A protein surface that mixes nonpolar side chains with charged ones poses a double problem: a binder must cover the greasy patches without stranding a charge or bringing like charges together. The site considered here, on a DUF1203 domain-containing protein from an uncultured Litoreibacter species, was of this kind, and the binder was a nanobody.

Target sequence: MTFQIHGLPAKAFEPLFDLSDAELAKRQITRCNADADQGYPCRITLSEAAKGDALLLLNFEHLPFATSYRASHAIYVSEGAQDRAIKPGEIPQSLKFRPLSLRAFKADGYMNDADLADQDTVSEKLTEMLSDPSVAFVHIHNAKHGCYAALATRSGEFETAWRGQDPHGLAQS

Starting nanobody: EVQLVESGGGLVQAGGSLRLSCVASGINANLYNAAWYRQPPGNERDWVATIYYGLLFYADSVKGRFTVSRDNAKNTLYLQMNSLEPEDTATYYCWDSNRRIWGQGTLVTVSS

Co-folded model of the target and the binder:
């Protein structure tokens, strides 16, 4: 079994990129510029923003399920970010230099298991968690600050429907 | 503001099929995290199915009969309902999980 890590879809954030600072502020969103080459991991690309890059800081509800585990956290997204294809087994740059918290969830949104990891152990631990058929997905958080970082699934289970493909053939334009 | 509009409900005989649509409109409208719920007449609302980015989840009562899909270009969520049973009779609601808003619902009636 091979895992795959996913960034957030750029299309979900693109309308925010065109808003003024005043319009963003009404939504509790802050536009800022990275003041260093580290510390600004984009959740779309799963890469560090470069010094001088514009980002949005926003509250993102990474687990919007109606369970006791409903959760949100502040995240960065780089302004103008585009989707990035992440290969099976690939550990994105933004996850390599930080202690990680792994949180495995069942299909109903209740937590099944949790563990800590780093760049040397994350592949093994994701593989172990996702080998349990009761685990539907794993959330990866930065362990120090607790921020949601990425989604992990078994490879081949993350459909491409949100990228303009209907995997079940039900919608035709 | 985001708005959700369901359509495609109607009267169908047991064993039949229907496809429901939920169209999201407004600034930053999308249905990456969304669900279908239903409320049978005189009963509480039940969960039917959820789409969470690329993951699809179904209630046991509809597994194998119902399929959720999404057209990102149209900001539309679909529910394909096959092998309908009288117990599927309900008003079906689209739910945006992130914004916690409901559509107005579309009535499905399955006759025996």
């Amino acid at each position: 079994m091979t895992f795959q890590i996913h960034g957030l879809p750029a299309k979900a954030f693109e309308p925010l990129f065109d808003l003024s600072d005043a319009e963003l502020a009404k939504r509790q969103i802050t536009r800022c510029n990275a003041d260093a080459d580290q510390g600004y991991p984009c959740r779309i690309t799963l890469s560090e923003a470069a010094k001088g890059d514009a980002l949005l800081l926003l509250n993102f509800e990474h687990l919007p399920f109606a369970t006791s585990y409903r959760a949100s956290h502040a995240i960065y997204v780089s302004e103008g970010a585009q989707d990035r294809a992440i290969k099976p087994g690939e550990i994105p740059q933004s996850l390599k230099f930080r202690p990680l918290s792994l949180r495995a969830f069942k299909a109903d949104g209740y937590m099944n298991d949790a563990d800590l990891a780093d760049q040397d152990t994350v592949s093994e631990k994701l593989t172990e968690m996702l080998s349990d058929p009761s685990v539907a997905f794993v959330h990866i958080h930065n362990a120090k600050h607790g921020c949601y970082a990425a989604l992990a699934t078994r490879s081949g289970e993350f459909e491409t429907a949100w990228r303009g493909q209907d995997p079940h053939g039900l919608a035709q334009s | 503001e985001v708005q959700l509009v369901e359509s495609g409900g109607g009267l169908v005989q047991a064993g039949g099929s229907l496809r429901l649509s939920c169209v999201a409109s407004g600034i930053n409208a999308n249905l990456y995290n969304a669900a279908w719920y239903r409320q049978p007449p005189g009963n509480e609302r039940d969960w039917v199915a959820t789409i969470y980015y690329g993951l699809l989840f179904y209630a046991d009562s509809v597994k194998g009969r119902f399929t959720v899909s999404r057209d990102n270009a149209k900001n539309t969520l679909y529910l394909q309902m096959n092998s309908l049973e009288p117990e599927d009779t309900a008003t079906y609601y689209c739910w945006d999980s992130n914004r916690r808003i409901w559509g107005q619902g579309t009535l499905v009636t399955v006759s025996s």

Every structure and every effect on binding was computed rather than measured. Numbering ran sequentially along each chain, without an antibody scheme, and each mutant was compared with its parent, the best design up to that point.

The first mutant, Y52R with G54D and F57L in CDR2, was predicted to associate far less readily than its parent. The binder's Tyr52 had hydrogen-bonded to the target's His139 and His62 backbone, while its ring and that of Phe57 lay against target Phe65 and Phe137. Binder Gly54 had made a backbone hydrogen bond with target Glu159. The mutant could not be placed reliably, and the three effects could not be separated.

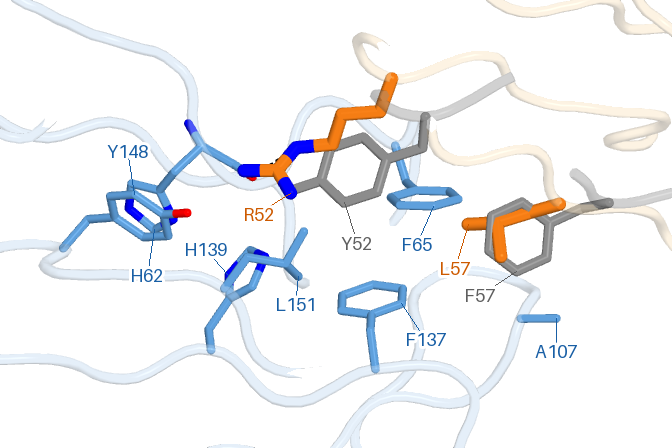
Y52R and F57L, with old side chains in gray, new ones in orange and target residues, including His62, Phe65 and Phe137, in blue. Each close-up shows one of several predicted models, with close polar atoms joined by dashes; a bond that most other predictions lack is treated as absent in the text.

Predicted affinity following L56I in CDR2 and R100P in CDR3 turned out far lower. Isoleucine reached target Glu159, where leucine had made no steady contact, but proline gave up the arginine's salt bridge to target Glu61. That loss, or proline's constraint on the loop, may have been responsible.

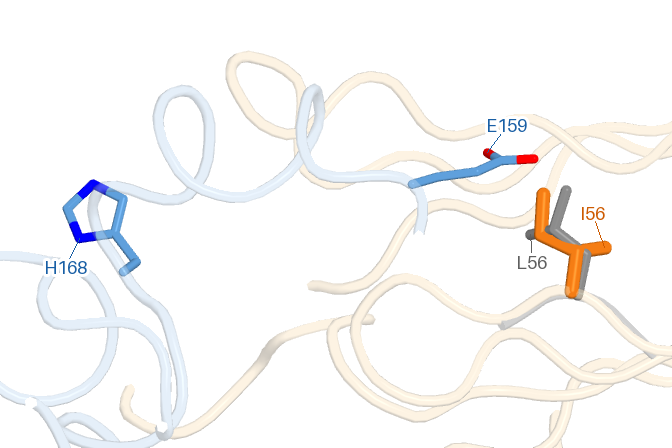
L56I beside target Glu159 and His168.

Owing to N28T in CDR1, the modelled complex strengthened, and this mutant became the parent. Asparagine had rested against target Pro15 and Leu16, whereas threonine only grazed Leu16, so the contacts did not explain the gain.

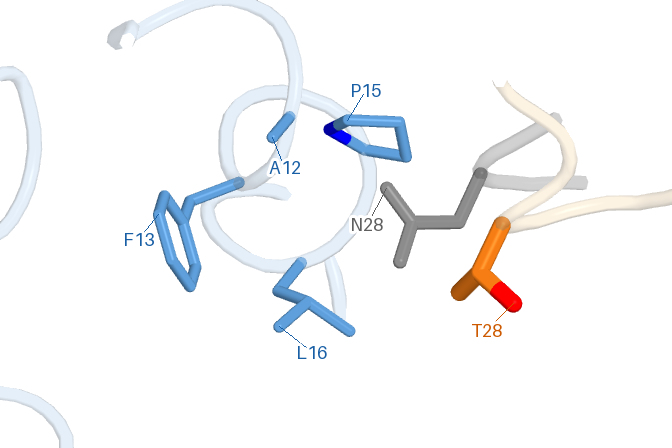
N28T near target Pro15 and Leu16.

When I27V, G54E and N98L were made, one in each CDR, the nanobody was expected to bind far worse. No dependable pose emerged. Binder Ile27 had only skimmed the surface, but Asn98 had hydrogen-bonded to the backbone of target Glu61, which a leucine side chain cannot do. Binder Gly54 had sat by target Glu157 and Glu159, where another glutamate plausibly met crowding and repulsion.

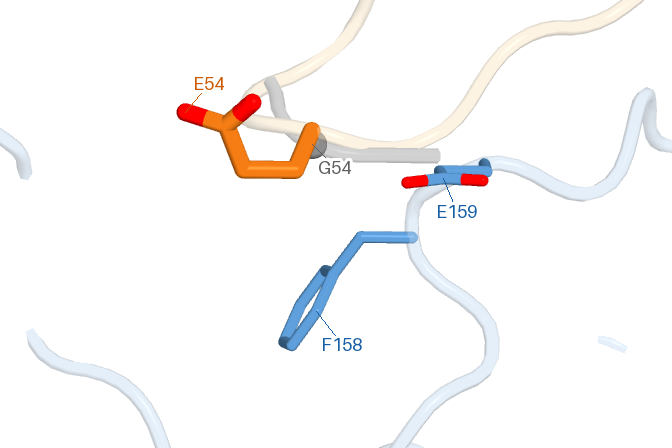
G54E beside target Phe158 and Glu159.

The CDR1 mutant carrying N30H and A34P associated far less readily in the prediction. Neither position had offered much direct contact, yet the binder shifted, taking its Tyr32 and Tyr53 off target Pro9 and breaking its Asn98 hydrogen bond. Proline may have distorted the backbone supporting these contacts.

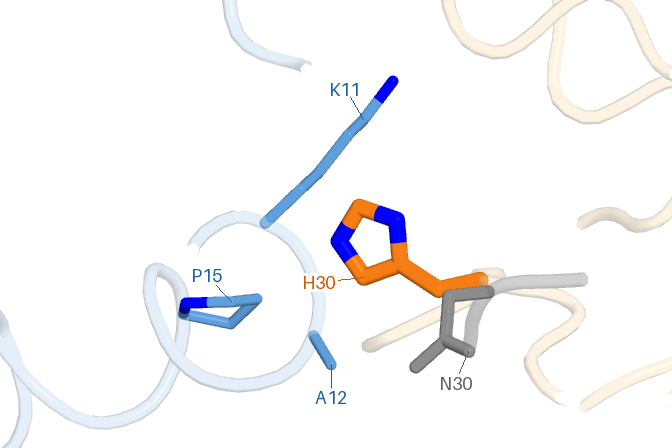
N30H near target Lys11, Ala12 and Pro15.

Computed affinity following L56E alone was far lower. The leucine had lightly brushed target Glu159, Ala161, Trp162 and Arg163. With no trustworthy pose for the mutant, repulsion between the new carboxylate and target Glu159 remained a reasonable inference.

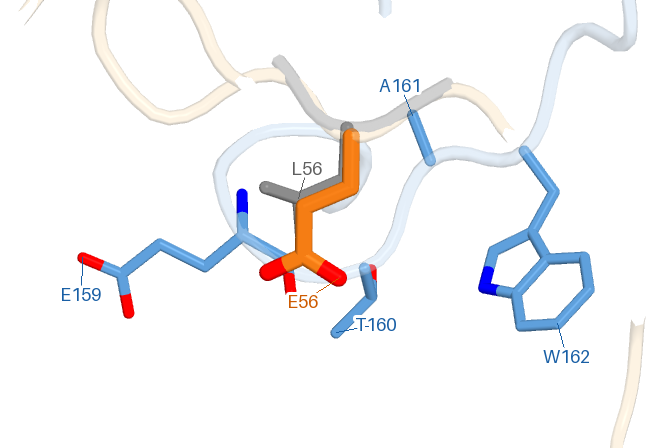
L56E, overlaid on the parent's pose, near target Glu159 and Trp162.

With N30S, L56K and S97A, the modelled complex stayed about as stable as before, and the parent was kept. Lysine formed a salt bridge with target Glu159, alanine preserved the CDR3 contact with target Pro64, and serine lost a faint touch on target Ala12. The binder also moved, losing its Asn98 hydrogen bond and the contact of its Tyr53 with target Leu8, which perhaps offset the new charge pair.

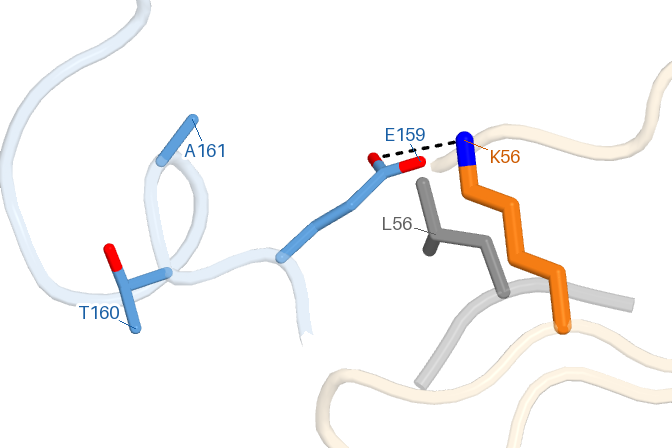
L56K beside target Glu159, Thr160 and Ala161.

Once Y52S was made, the nanobody was predicted to bind far worse. Serine scarcely reached target Pro64 and Phe65, and it lost the tyrosine's packing against target Phe137 and hydrogen bonds to His62 and His139. This single mutation suggested that the position needed a large ring with a polar tip, since a hydroxyl on a short side chain was no substitute.

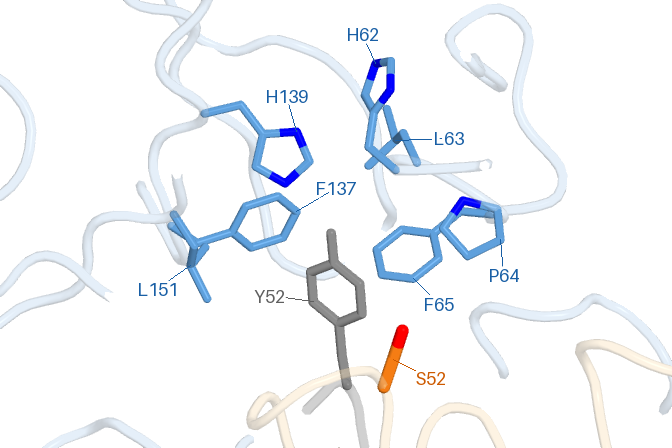
Y52S among target His62, Pro64, Phe65, Phe137 and His139.

The mutant combining A35Y and F57D was computed to associate much less readily, and its placement was uncertain. Binder Ala35 had made no steady contact, while Phe57 had leaned on target Ala107, Ala136 and Arg163. Aspartate probably suited those alanines poorly, although a bulky tyrosine might also have disturbed the nanobody itself.

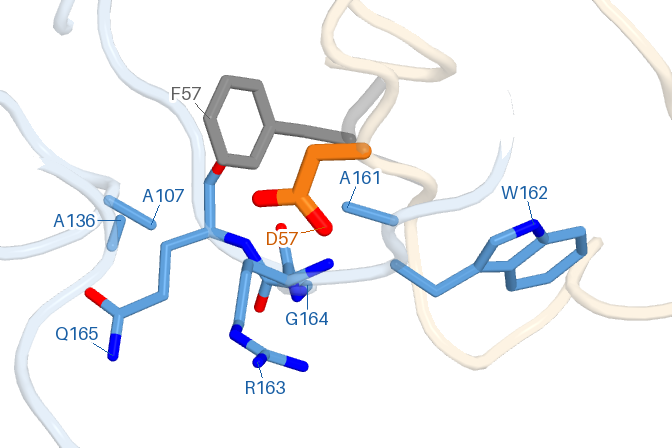
F57D, overlaid on the parent's pose, near target Ala107, Ala136 and Arg163.

Predicted affinity following Y32F and L56K turned out higher, and both passed into the new parent. In CDR1, phenylalanine kept the tyrosine's contacts with target Pro9, Lys11 and Ala12 and added Trp162, while lysine again paired with target Glu159. The pose shifted, bringing binder Asn72 against target Lys11 and into a hydrogen bond with the Trp162 backbone. Neither mutation could be credited alone.

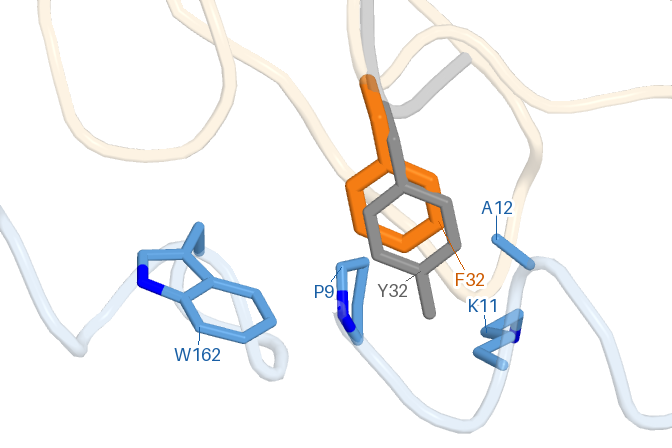
Y32F among target Pro9, Lys11, Ala12 and Trp162.

Owing to F32Y and N98L, the modelled complex weakened greatly. Leucine still touched target Pro64 but lacked the asparagine's hydrogen bond to the Glu61 backbone, and binder residues 32 and 72 both left target Lys11. Leaving a backbone group without its partner may have contributed.

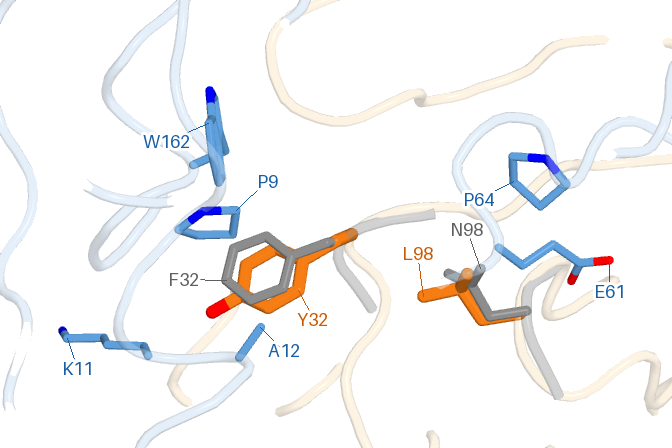
F32Y and N98L with target Pro9, Lys11, Glu61 and Pro64.

When F32Y, N33T and K56A were made, the nanobody was expected to bind worse. Tyrosine lost the ring's contact with target Trp162, while threonine stayed on target Pro64. Alanine exchanged the salt bridge to target Glu159 for a backbone hydrogen bond with Trp162. New contacts in the shifted pose, including binder Tyr37 with target Asp166, apparently did not compensate.

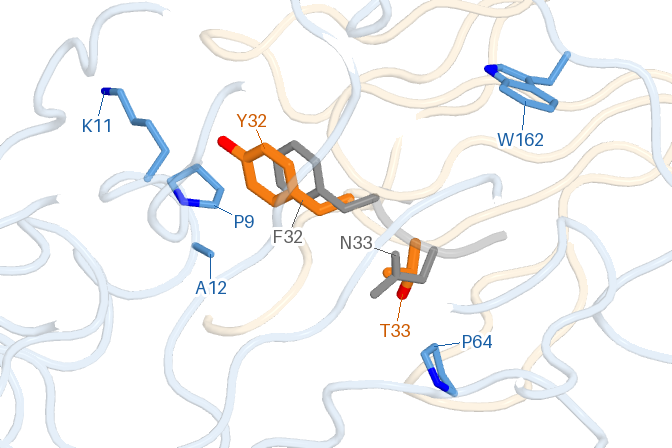
F32Y and N33T with target Pro9, Pro64 and Trp162.

The CDR2 mutant Y52G, Y53P and F57N was predicted to associate far less readily, and it yielded no credible pose. It removed the rings that had covered target Leu8, Pro9, Phe65, Phe137 and Phe158, probably stripping away much of the nonpolar core of the interface.

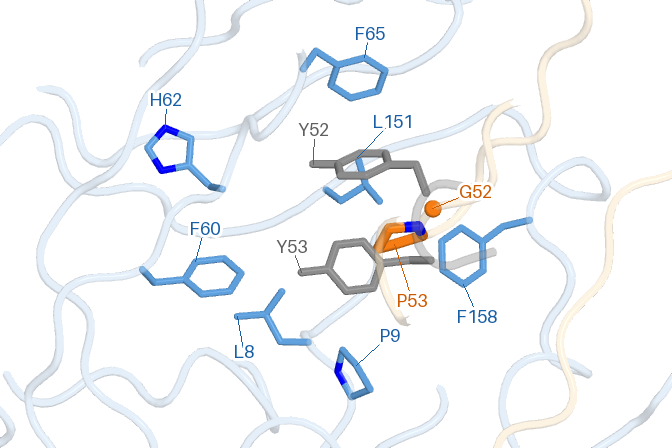
Y53P and Y52G, overlaid on the parent's pose, near target Pro9, His62, Phe65 and Phe158.

Computed affinity following N33T alone came out lower. Threonine met target Pro64 as asparagine had, but the binder shifted and its neighbouring Phe32 lost target Lys11 and Ala12. The branched side chain may have altered how CDR1 sat.

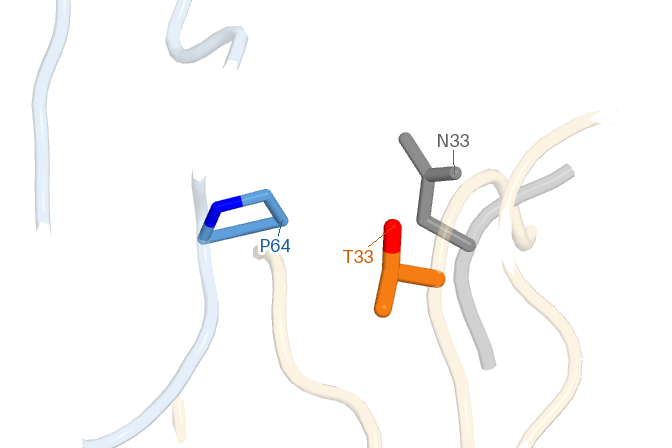
N33T beside target Pro64.

With A29S, F32Y and N33T, the modelled complex weakened. Binder position 29 made no steady contact either way, and threonine remained on target Pro64, but the ring at 32 retained only target Ala12. The binder's Tyr52 also slipped off Pro64. The result resembled that of N33T alone, so the tyrosine could not be singled out.

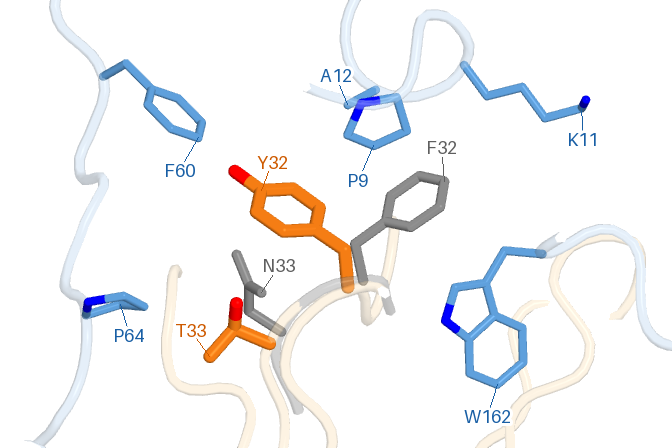
F32Y and N33T with target Ala12, Phe60 and Pro64.

When F32Y, A34M and F57L were made, the nanobody was predicted to bind better, and all three were kept. Tyrosine left target Lys11 but held Pro9, Ala12 and Trp162 and gained a hydrogen bond to the Ala12 backbone. Leucine preserved contact with target Phe65, Ala107 and Phe137, though not Ala136, and methionine had no steady partner on the target. The binder's framework Trp47 newly met target Ala107 and Asp108, while its Asn98 hydrogen bond disappeared, so that bond was evidently dispensable here. No single mutation could be assigned the gain.

This mutant was the best design overall, with predicted binding far better than at the start. It carried N28T, A34M, L56K and F57L, position 32 having returned to tyrosine.

Final nanobody: EVQLVESGGGLVQAGGSLRLSCVASGITANLYNMAWYRQPPGNERDWVATIYYGLKLYADSVKGRFTVSRDNAKNTLYLQMNSLEPEDTATYYCWDSNRRIWGQGTLVTVSS

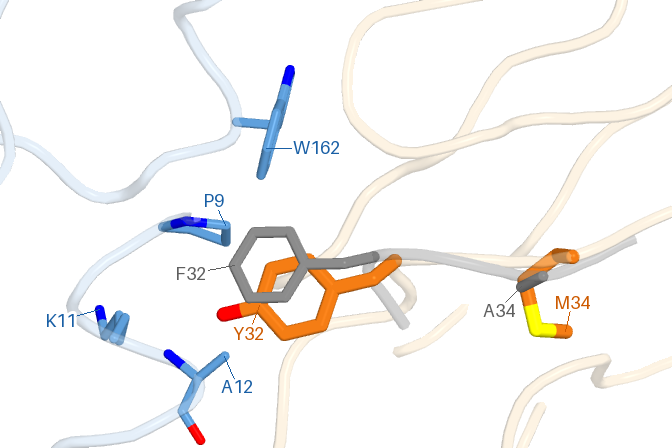
F32Y and A34M with target Pro9, Lys11, Ala12 and Trp162.



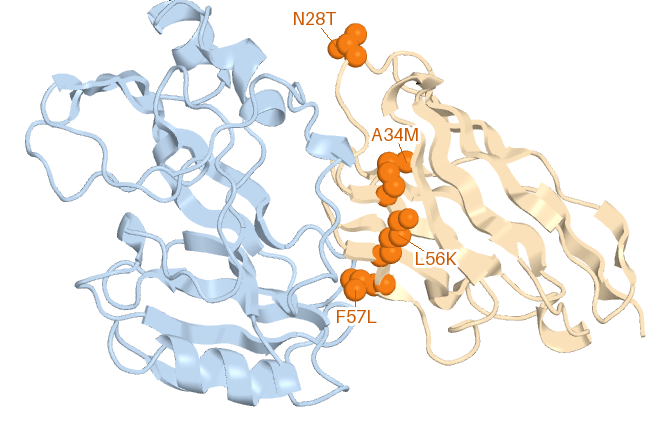
The whole final complex, with the target in pale blue, the binder in pale orange and side chains that differ from the start as orange spheres.

The predictions favored an interface carried by CDR2. Binder Tyr52 supplied a ring against target Pro64, Phe65 and Phe137 together with hydrogen bonds, and Tyr53, Leu55 and either leucine or phenylalanine at 57 extended the nonpolar cover. Binder Gly54 and Lys56 met target Glu159 through backbone and charge, and binder Arg100 paired with target Glu61. In CDR1, the favored residues were threonine at 28, an aromatic ring at 32 and asparagine at 33. The clearest things to avoid were serine at 52, glutamate at 56 and threonine at 33, each tested alone. Acids at 54 or 57, leucine at 98 and new prolines in the loops also accompanied large predicted losses, though only in combination with other mutations.